Edits to a minibinder against a Mucilaginibacter sigma24 family protein

Target sequence: MDRDAFDTIYKSYWLPIYNSAFKRLFDPQKASEITQEAFFQLWLSKEQVNAEDVIIFLLKAVRNEVVMLMKKECIYIINPPRMLFEHLPLPGAN

Starting binder sequence: NLSPEGQAGVKELEDKLDKLVEAFRKAKALAKKATPEQARNIANALETILNGEAGEPEGRKKLDEYLSKLTPEIQQAIKEQEANF

Folding the sequences together gives this model.
Amino acid sequence: MDRDAFDTIYKSYWLPIYNSAFKRLFDPQKASEITQEAFFQLWLSKEQVNAEDVIIFLLKAVRNEVVMLMKKECIYIINPPRMLFEHLPLPGAN
Amino acid sequence: NLSPEGQAGVKELEDKLDKLVEAFRKAKALAKKATPEQARNIANALETILNGEAGEPEGRKKLDEYLSKLTPEIQQAIKEQEANF
């Protein structure tokens, strides 16, 4: 698909795709990031994805991003992210 | 405009995403109540399922080993949700 077709798809599907992510995460920033990533993946695959397959492609991309996020959250319980130690002093500075 | 097949495909993906999210929430709740060792085995079991490894003989053996280190309650909870991942 060309750039004009992509722009039309973006305008048509942005809100539905964002709503798909948001209603599962209830986090506007994460939903926005996942939506942006889904469309970025579509752009990278634009020569391989037919217009009729776009919605399925985007929903699969949302699913994959949700999986990655929720997997990280499970790992966080076991092994807190390094950035928490970099941004906050340890309790009691011990 | 989506065909009837396209509409069914969207519904299927959305339904699976709902079940997947529920499965993750349940797994997270189990991990929060677990000992550190149990939580590690829960996370490793989930990773094995999510990477598609459980469909292969070696991955299935690995998954069963992680599950065997969990209480029967936790093991059952993960098995009930495996298809949703």

The target is a DNA-directed RNA polymerase specialized sigma24 family protein from Mucilaginibacter, or possibly one domain of it. Its largely helical site combines basic residues (Lys23, Arg24, Lys60, Arg63) with a nonpolar stretch running from Ile55 and Leu59 through Val66, Val67 and Met70 to Cys74, Ile77 and the loop residue Ile78. The 85-residue starting binder meets this site mainly with helix 1, while helix 2 reaches target Ile78.

All structures and effects described here are model predictions, and none has been tested experimentally. Each trial is made on, and compared with, the best design so far, called the incumbent.

1. L17V/R25A alters helix 1, where Leu17 rests against target Arg24, Arg63 and Val66, and Arg25 hydrogen-bonds to the backbone of target Arg24. Versus the incumbent, the variant is predicted to bind worse. Val17 no longer reaches target Val66, and Ala25 has no persistent contact. Either loss could contribute, and the starting design stays.

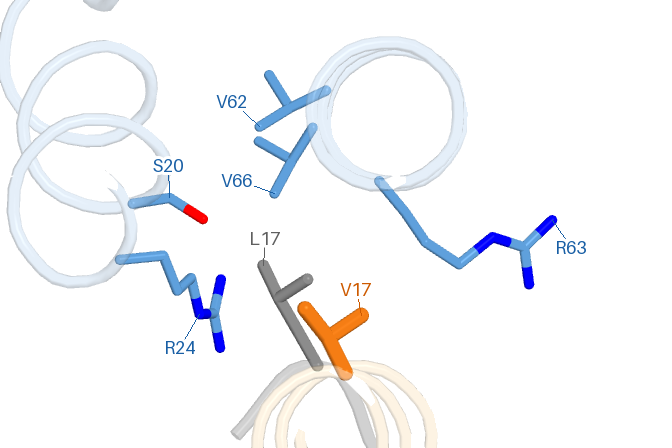
L17V beside target Arg24, Arg63 and Val66, with the old side chain in gray, the new one in orange and target residues in blue. In every panel, a dashed line is a polar contact in that particular model; the text counts only contacts that most of the models share.

2. E14F/A39F changes both helices. Glu14 hydrogen-bonds to target Ser20, forms salt bridges with Lys23 and Arg24, and has a backbone hydrogen bond with Arg24, whereas Ala39 only grazes target Ile78. After these edits, predicted affinity is much lower, and the binder cannot be placed reliably. Phenylalanine cannot reproduce the glutamate's charge pairing, but added bulk at position 39 may also matter. Both edits are dropped.

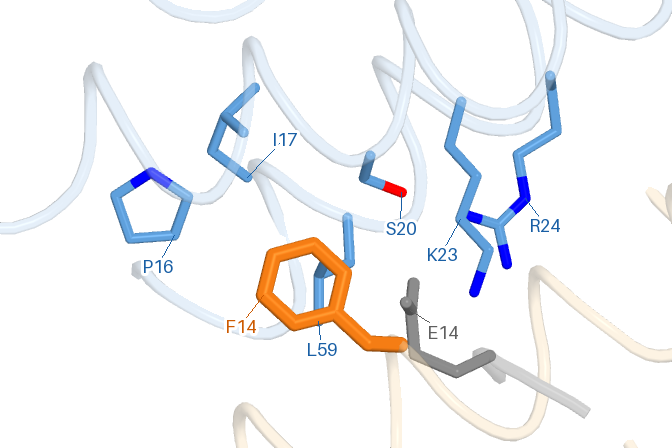
E14F near target Ser20, Lys23, Arg24 and Leu59.

3. D18W/F24M replaces Asp18, which pairs with target Arg24, and Phe24, which lies across target Val67, Met70, Lys71 and Cys74. As far as modelled binding goes, the pair is strongly detrimental and is discarded. No dependable binding arrangement emerges. Losing the carboxylate and losing the broad aromatic face are both plausible causes.

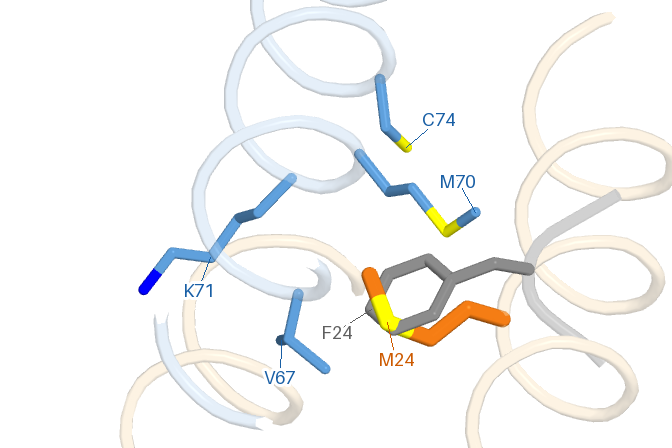
F24M with target Val67, Met70, Lys71 and Cys74.

4. L50M edits a helix 2 leucine that just brushes target Lys71. Computationally, the binder carrying it binds unfavorably compared with the incumbent, so Leu50 stays. Met50 lies against both target Val67 and Lys71, and this added contact does not explain the decline.

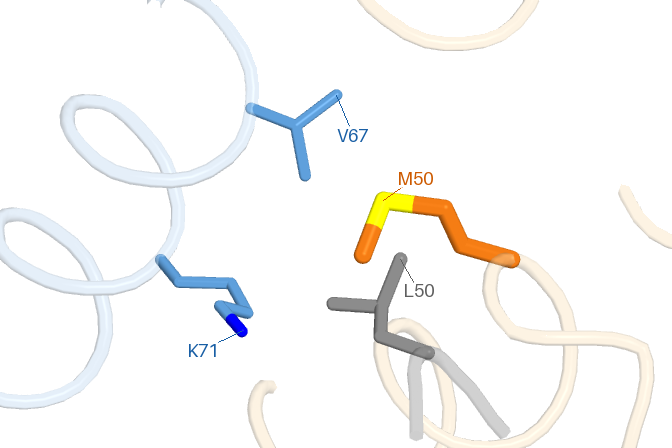
L50M beside target Val67 and Lys71.

5. L2R/K28R changes Leu2, a loop residue touching target Ile55, and Lys28 of helix 1, which pairs with target Glu73 and leans on Ile77. With the incumbent as reference, expected affinity decreases sharply, and the edits are rejected. The binder's position becomes uncertain. K28R preserves charge while L2R puts charge beside a nonpolar partner, but their effects cannot be separated.

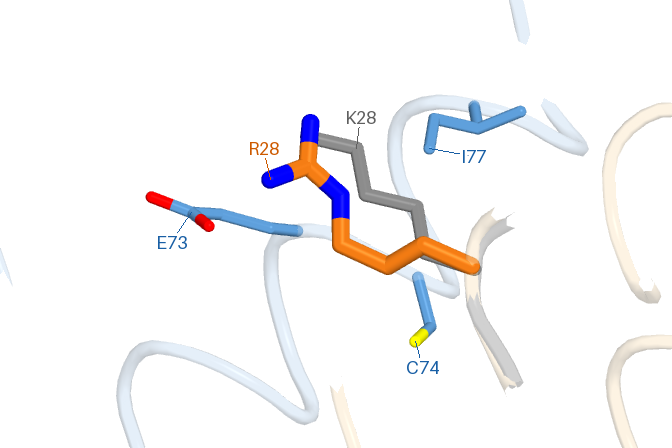
K28R near target Glu73, Cys74 and Ile77.

6. E14P/A43E replaces Glu14, the partner of target Ser20, Lys23 and Arg24, and Ala43, which touches target Ile78 from helix 2. Versus the incumbent, this variant is predicted to bind better, and it takes over. The binder shifts on the target. Pro14 loses the salt bridges and the Ser20 bond, but keeps the backbone bond with target Arg24 and meets Leu59. Glu43 lies against target Cys74 and Ile77 and hydrogen-bonds to the Ile75 backbone. Binder Leu20 moves from target Val67 to Met70, and binder Leu46 reaches target Cys74. The new seating may account for the gain, which cannot be assigned to either edit alone.

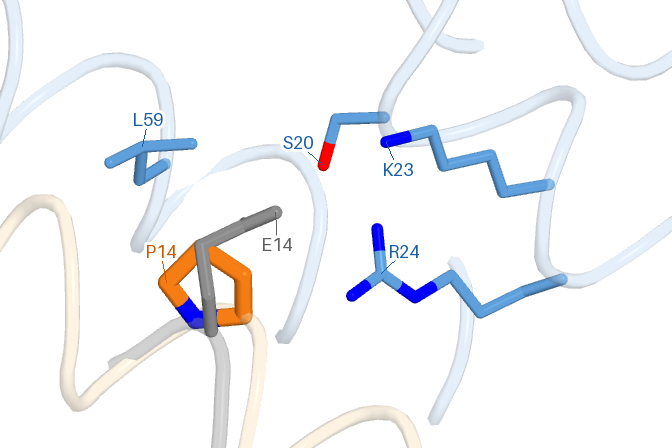
E14P with target Ser20, Lys23, Arg24 and Leu59.

7. L2M/E43W alters Leu2, beside target Ile55, and the new Glu43, which engages target Cys74, Ile75 and Ile77. After these edits, computed affinity is far lower, and neither is kept. The complex has no well-defined arrangement. Tryptophan may be too bulky for position 43, although a contribution from Met2 cannot be excluded.

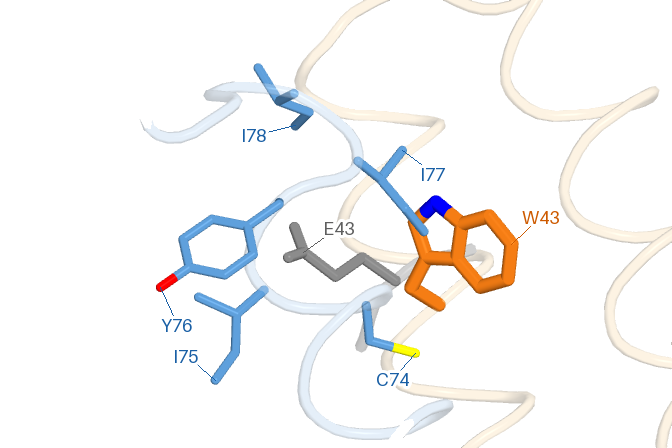
E43W, with the variant overlaid on the earlier design's pose, near target Cys74, Ile75, Ile77 and Ile78.

8. D15L/L17E changes Asp15, in marginal contact with target Arg24, and Leu17, set among target Arg24, Arg63 and Val66. For predicted binding, the combination is highly detrimental and is dropped. The binder finds no reliable placement. Despite the nearby arginines, position 17 may need to cover their aliphatic stems and the valine, a poor role for a carboxylate. The share of D15L is unknown.

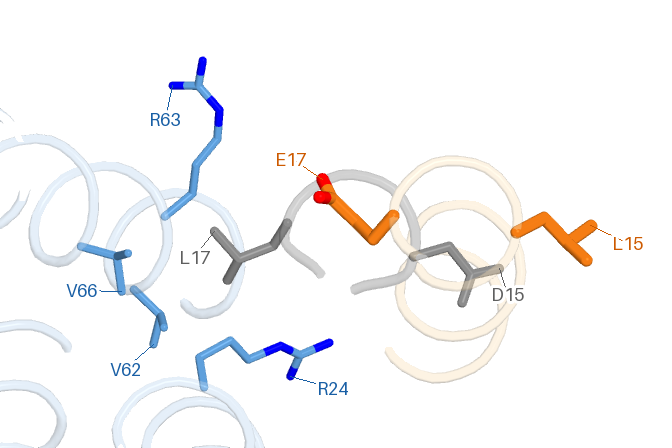
D15L/L17E, with the variant overlaid on the earlier design's pose, near target Arg24, Val62, Arg63 and Val66.

9. L17F changes only the helix 1 leucine that sits against target Arg24, Arg63 and Val66. Computationally, this binder compares very unfavorably with the incumbent, and Leu17 is retained. Its position on the target is unresolved. Nonpolar character alone is evidently insufficient, and the rigid ring probably does not fit the space that leucine fills.

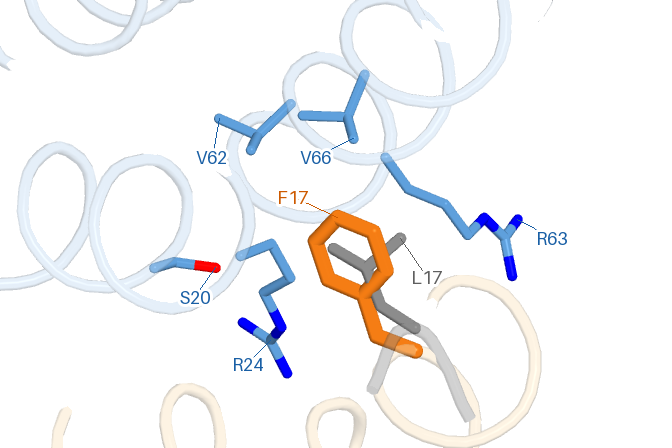
L17F among target Ser20, Arg24, Arg63 and Val66.

10. P14E returns glutamate to position 14, where proline touches target Leu59 and has a backbone hydrogen bond with target Arg24. Modelled affinity decreases steeply relative to the incumbent, so Pro14 stays. Glu14 regains its bonds to target Ser20, Lys23 and Arg24, but the binder shifts. Binder Phe24 loses target Glu73 and Cys74, and binder Leu20 loses target Met70. With Glu43 present, engaging the basic patch may come at the expense of packing farther along helix 1.

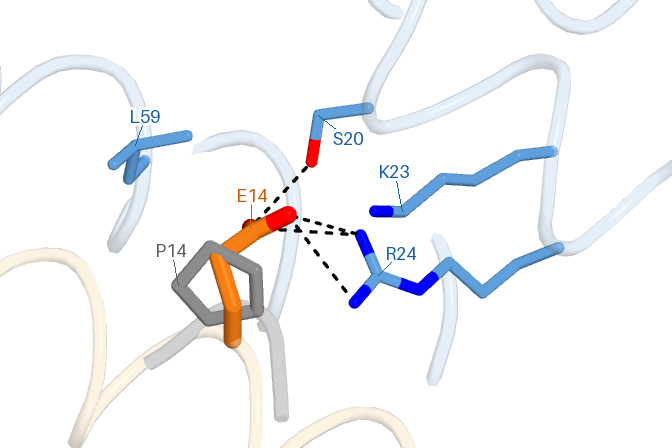
P14E beside target Ser20, Lys23, Arg24 and Leu59.

11. E43Q removes the charge from the helix 2 residue that contacts target Cys74, Ile77 and the Ile75 backbone. Versus the incumbent, the variant is expected to bind better, and it becomes the new incumbent. Gln43 gives up the Ile75 hydrogen bond but touches target Cys74, Ile77 and Ile78. Binder Leu13, Val21 and Glu47 gain contact with target Lys60, Met70 and Cys74, respectively. A neutral amide is probably easier to bury on this nonpolar patch than a carboxylate.

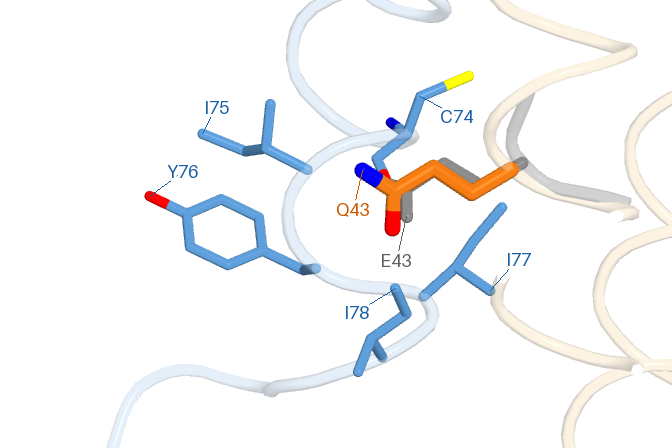
E43Q with target Cys74, Ile75, Ile77 and Ile78.

12. Q43A shortens the side chain now resting on target Cys74, Ile77 and Ile78. After this edit, predicted affinity is much lower, and Gln43 is kept. No trustworthy placement remains. Alanine probably lacks the reach to span the patch. Because this variant is the starting design with E14P alone, the result also suggests that the gain in trial 6 depended on the change at position 43.

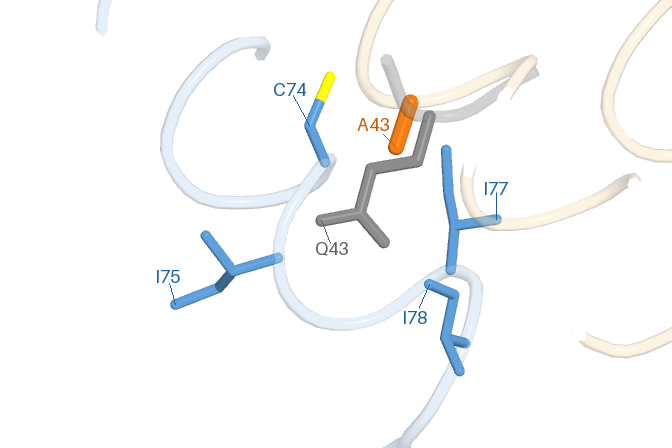
Q43A, with the variant overlaid on the earlier design's pose, near target Cys74, Ile75, Ile77 and Ile78.

13. R25K exchanges the helix 1 arginine that hydrogen-bonds to the backbone of target Arg24 for another basic residue. As far as computed binding goes, the edit is roughly neutral, and the incumbent stands. Lys25 makes no lasting contact, while binder Asn51 gains a hydrogen bond to target Lys71. The arginine's bond may be worth little, or the new one may offset its loss.

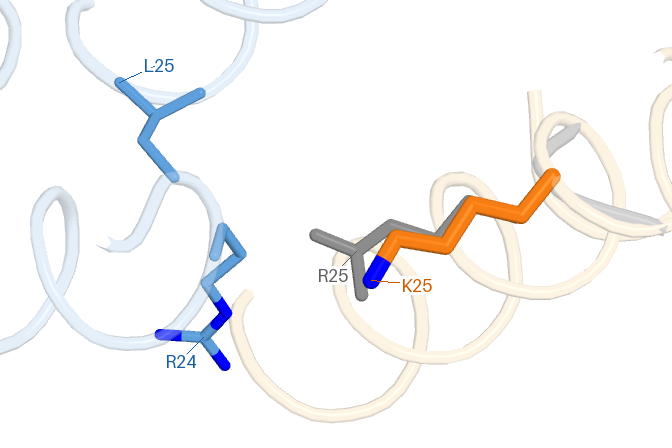
R25K beside target Arg24 and Leu25.

14. F24V replaces the helix 1 ring that covers target Met70, Glu73 and Cys74. Computationally, the variant binds far less favorably than the incumbent and is rejected. Val24 reaches only target Met70. Binder Gln43 picks up target Ile75 and a hydrogen bond to the Cys74 backbone, but these apparently cannot make up for the lost aromatic surface.

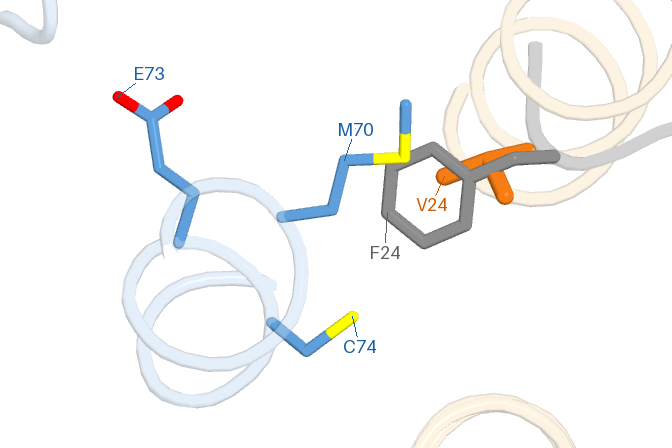
F24V with target Met70, Glu73 and Cys74.

15. R25Q puts a neutral amide in place of the arginine bonded to the backbone of target Arg24. With the incumbent as reference, predicted affinity is approximately maintained, and Arg25 stays. Gln25 has no persistent target contact, so neither the charge nor the hydrogen bond seems essential. This hints that L17V caused the decline in trial 1, though that edit is never tried alone.

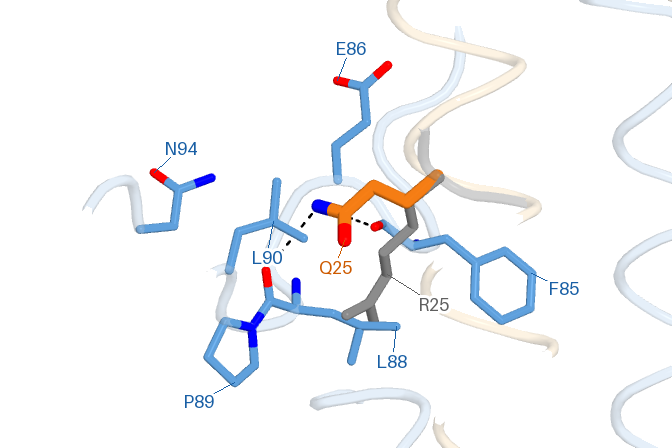
R25Q, with the old binder overlaid on the new pose, near target Phe85, Glu86, Leu88, Pro89 and Leu90.

16. P14E is tried again, now alongside Gln43, replacing the proline that touches target Leu59 and has a backbone bond with target Arg24. Versus the incumbent, the variant is predicted to bind better and is carried forward. Glu14 keeps both contacts and adds a hydrogen bond to target Ser20 and a salt bridge with Arg24, while binder Val10 regains target Leu59. Unlike in trial 10, binder Phe24 holds its contacts. Gln43 may secure the far end of the interface well enough for the glutamate's polar bonds to pay off.

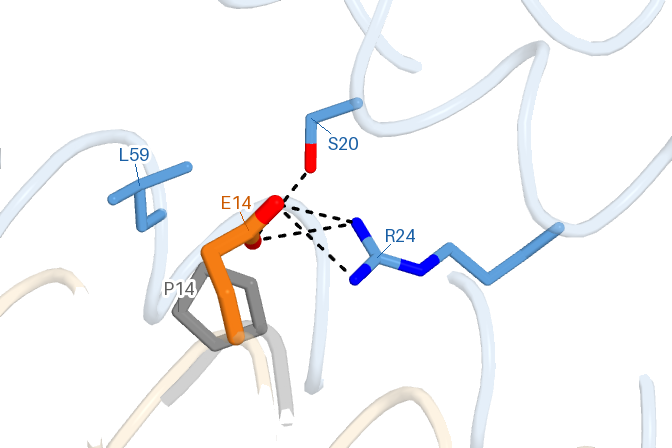
P14E with target Ser20, Arg24 and Leu59.

17. L50Y enlarges the helix 2 leucine that now rests on target Met70 and Lys71. After this edit, modelled affinity is far lower, and Leu50 stays. Tyr50 extends to target Cys74, and binder Asn51 bonds to target Lys71, but binder Glu14 loses target Leu59 and binder Val21 loses target Met70. As with methionine, a longer side chain adds local contact without benefit, here perhaps by disturbing helix 1.

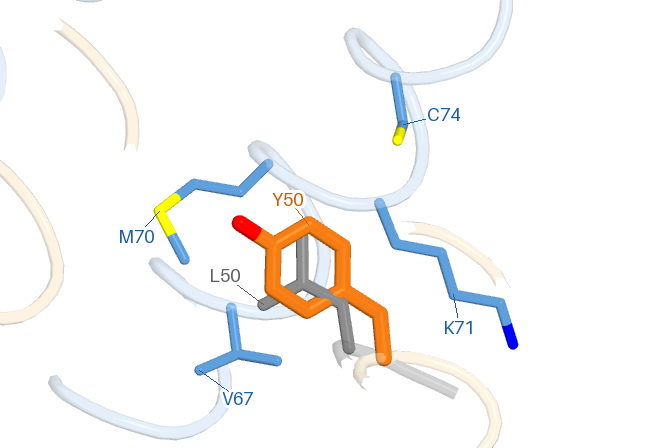
L50Y near target Val67, Met70, Lys71 and Cys74.

The best design overall comes from trial 16. It differs from the start only by A43Q, yet it is predicted to bind far better, with a confidently modelled interface.

Final binder sequence: NLSPEGQAGVKELEDKLDKLVEAFRKAKALAKKATPEQARNIQNALETILNGEAGEPEGRKKLDEYLSKLTPEIQQAIKEQEANF

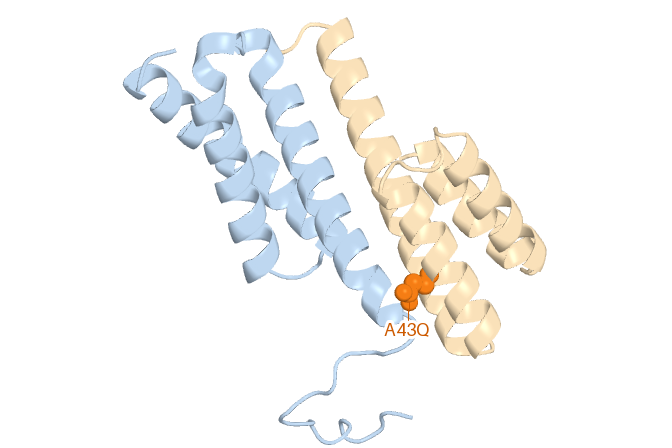
The whole final complex, with the target in pale blue, the binder in pale orange and the side chain that differs from the start as orange spheres.

Against this target, the predictions favor a helix 1 that joins acidic side chains to well-fitted nonpolar ones. Binder Glu14 and Asp18 meet the polar patch formed by target Ser20, Lys23 and Arg24, although glutamate outperforms proline at position 14 with Gln43 and not with Glu43. Position 17 favors leucine against target Arg24, Arg63 and Val66, and position 24 favors a broad ring over target Met70, Glu73 and Cys74. Binder Leu2 on target Ile55 and binder Lys28 on target Glu73 are also retained, but are only ever edited in pairs.

On helix 2, the predictions favor a neutral, polar side chain at position 43 that is long enough to span target Cys74, Ile77 and Ile78, with glutamine the best of those tried. Position 50 favors leucine, while position 25 on helix 1 tolerates lysine or glutamine. The predictions argue against phenylalanine at 17, valine at 24, alanine or a negative charge at 43, and methionine or tyrosine at 50. Added contact at one position is not enough in itself, and each edit is best judged by how the whole interface sits afterward.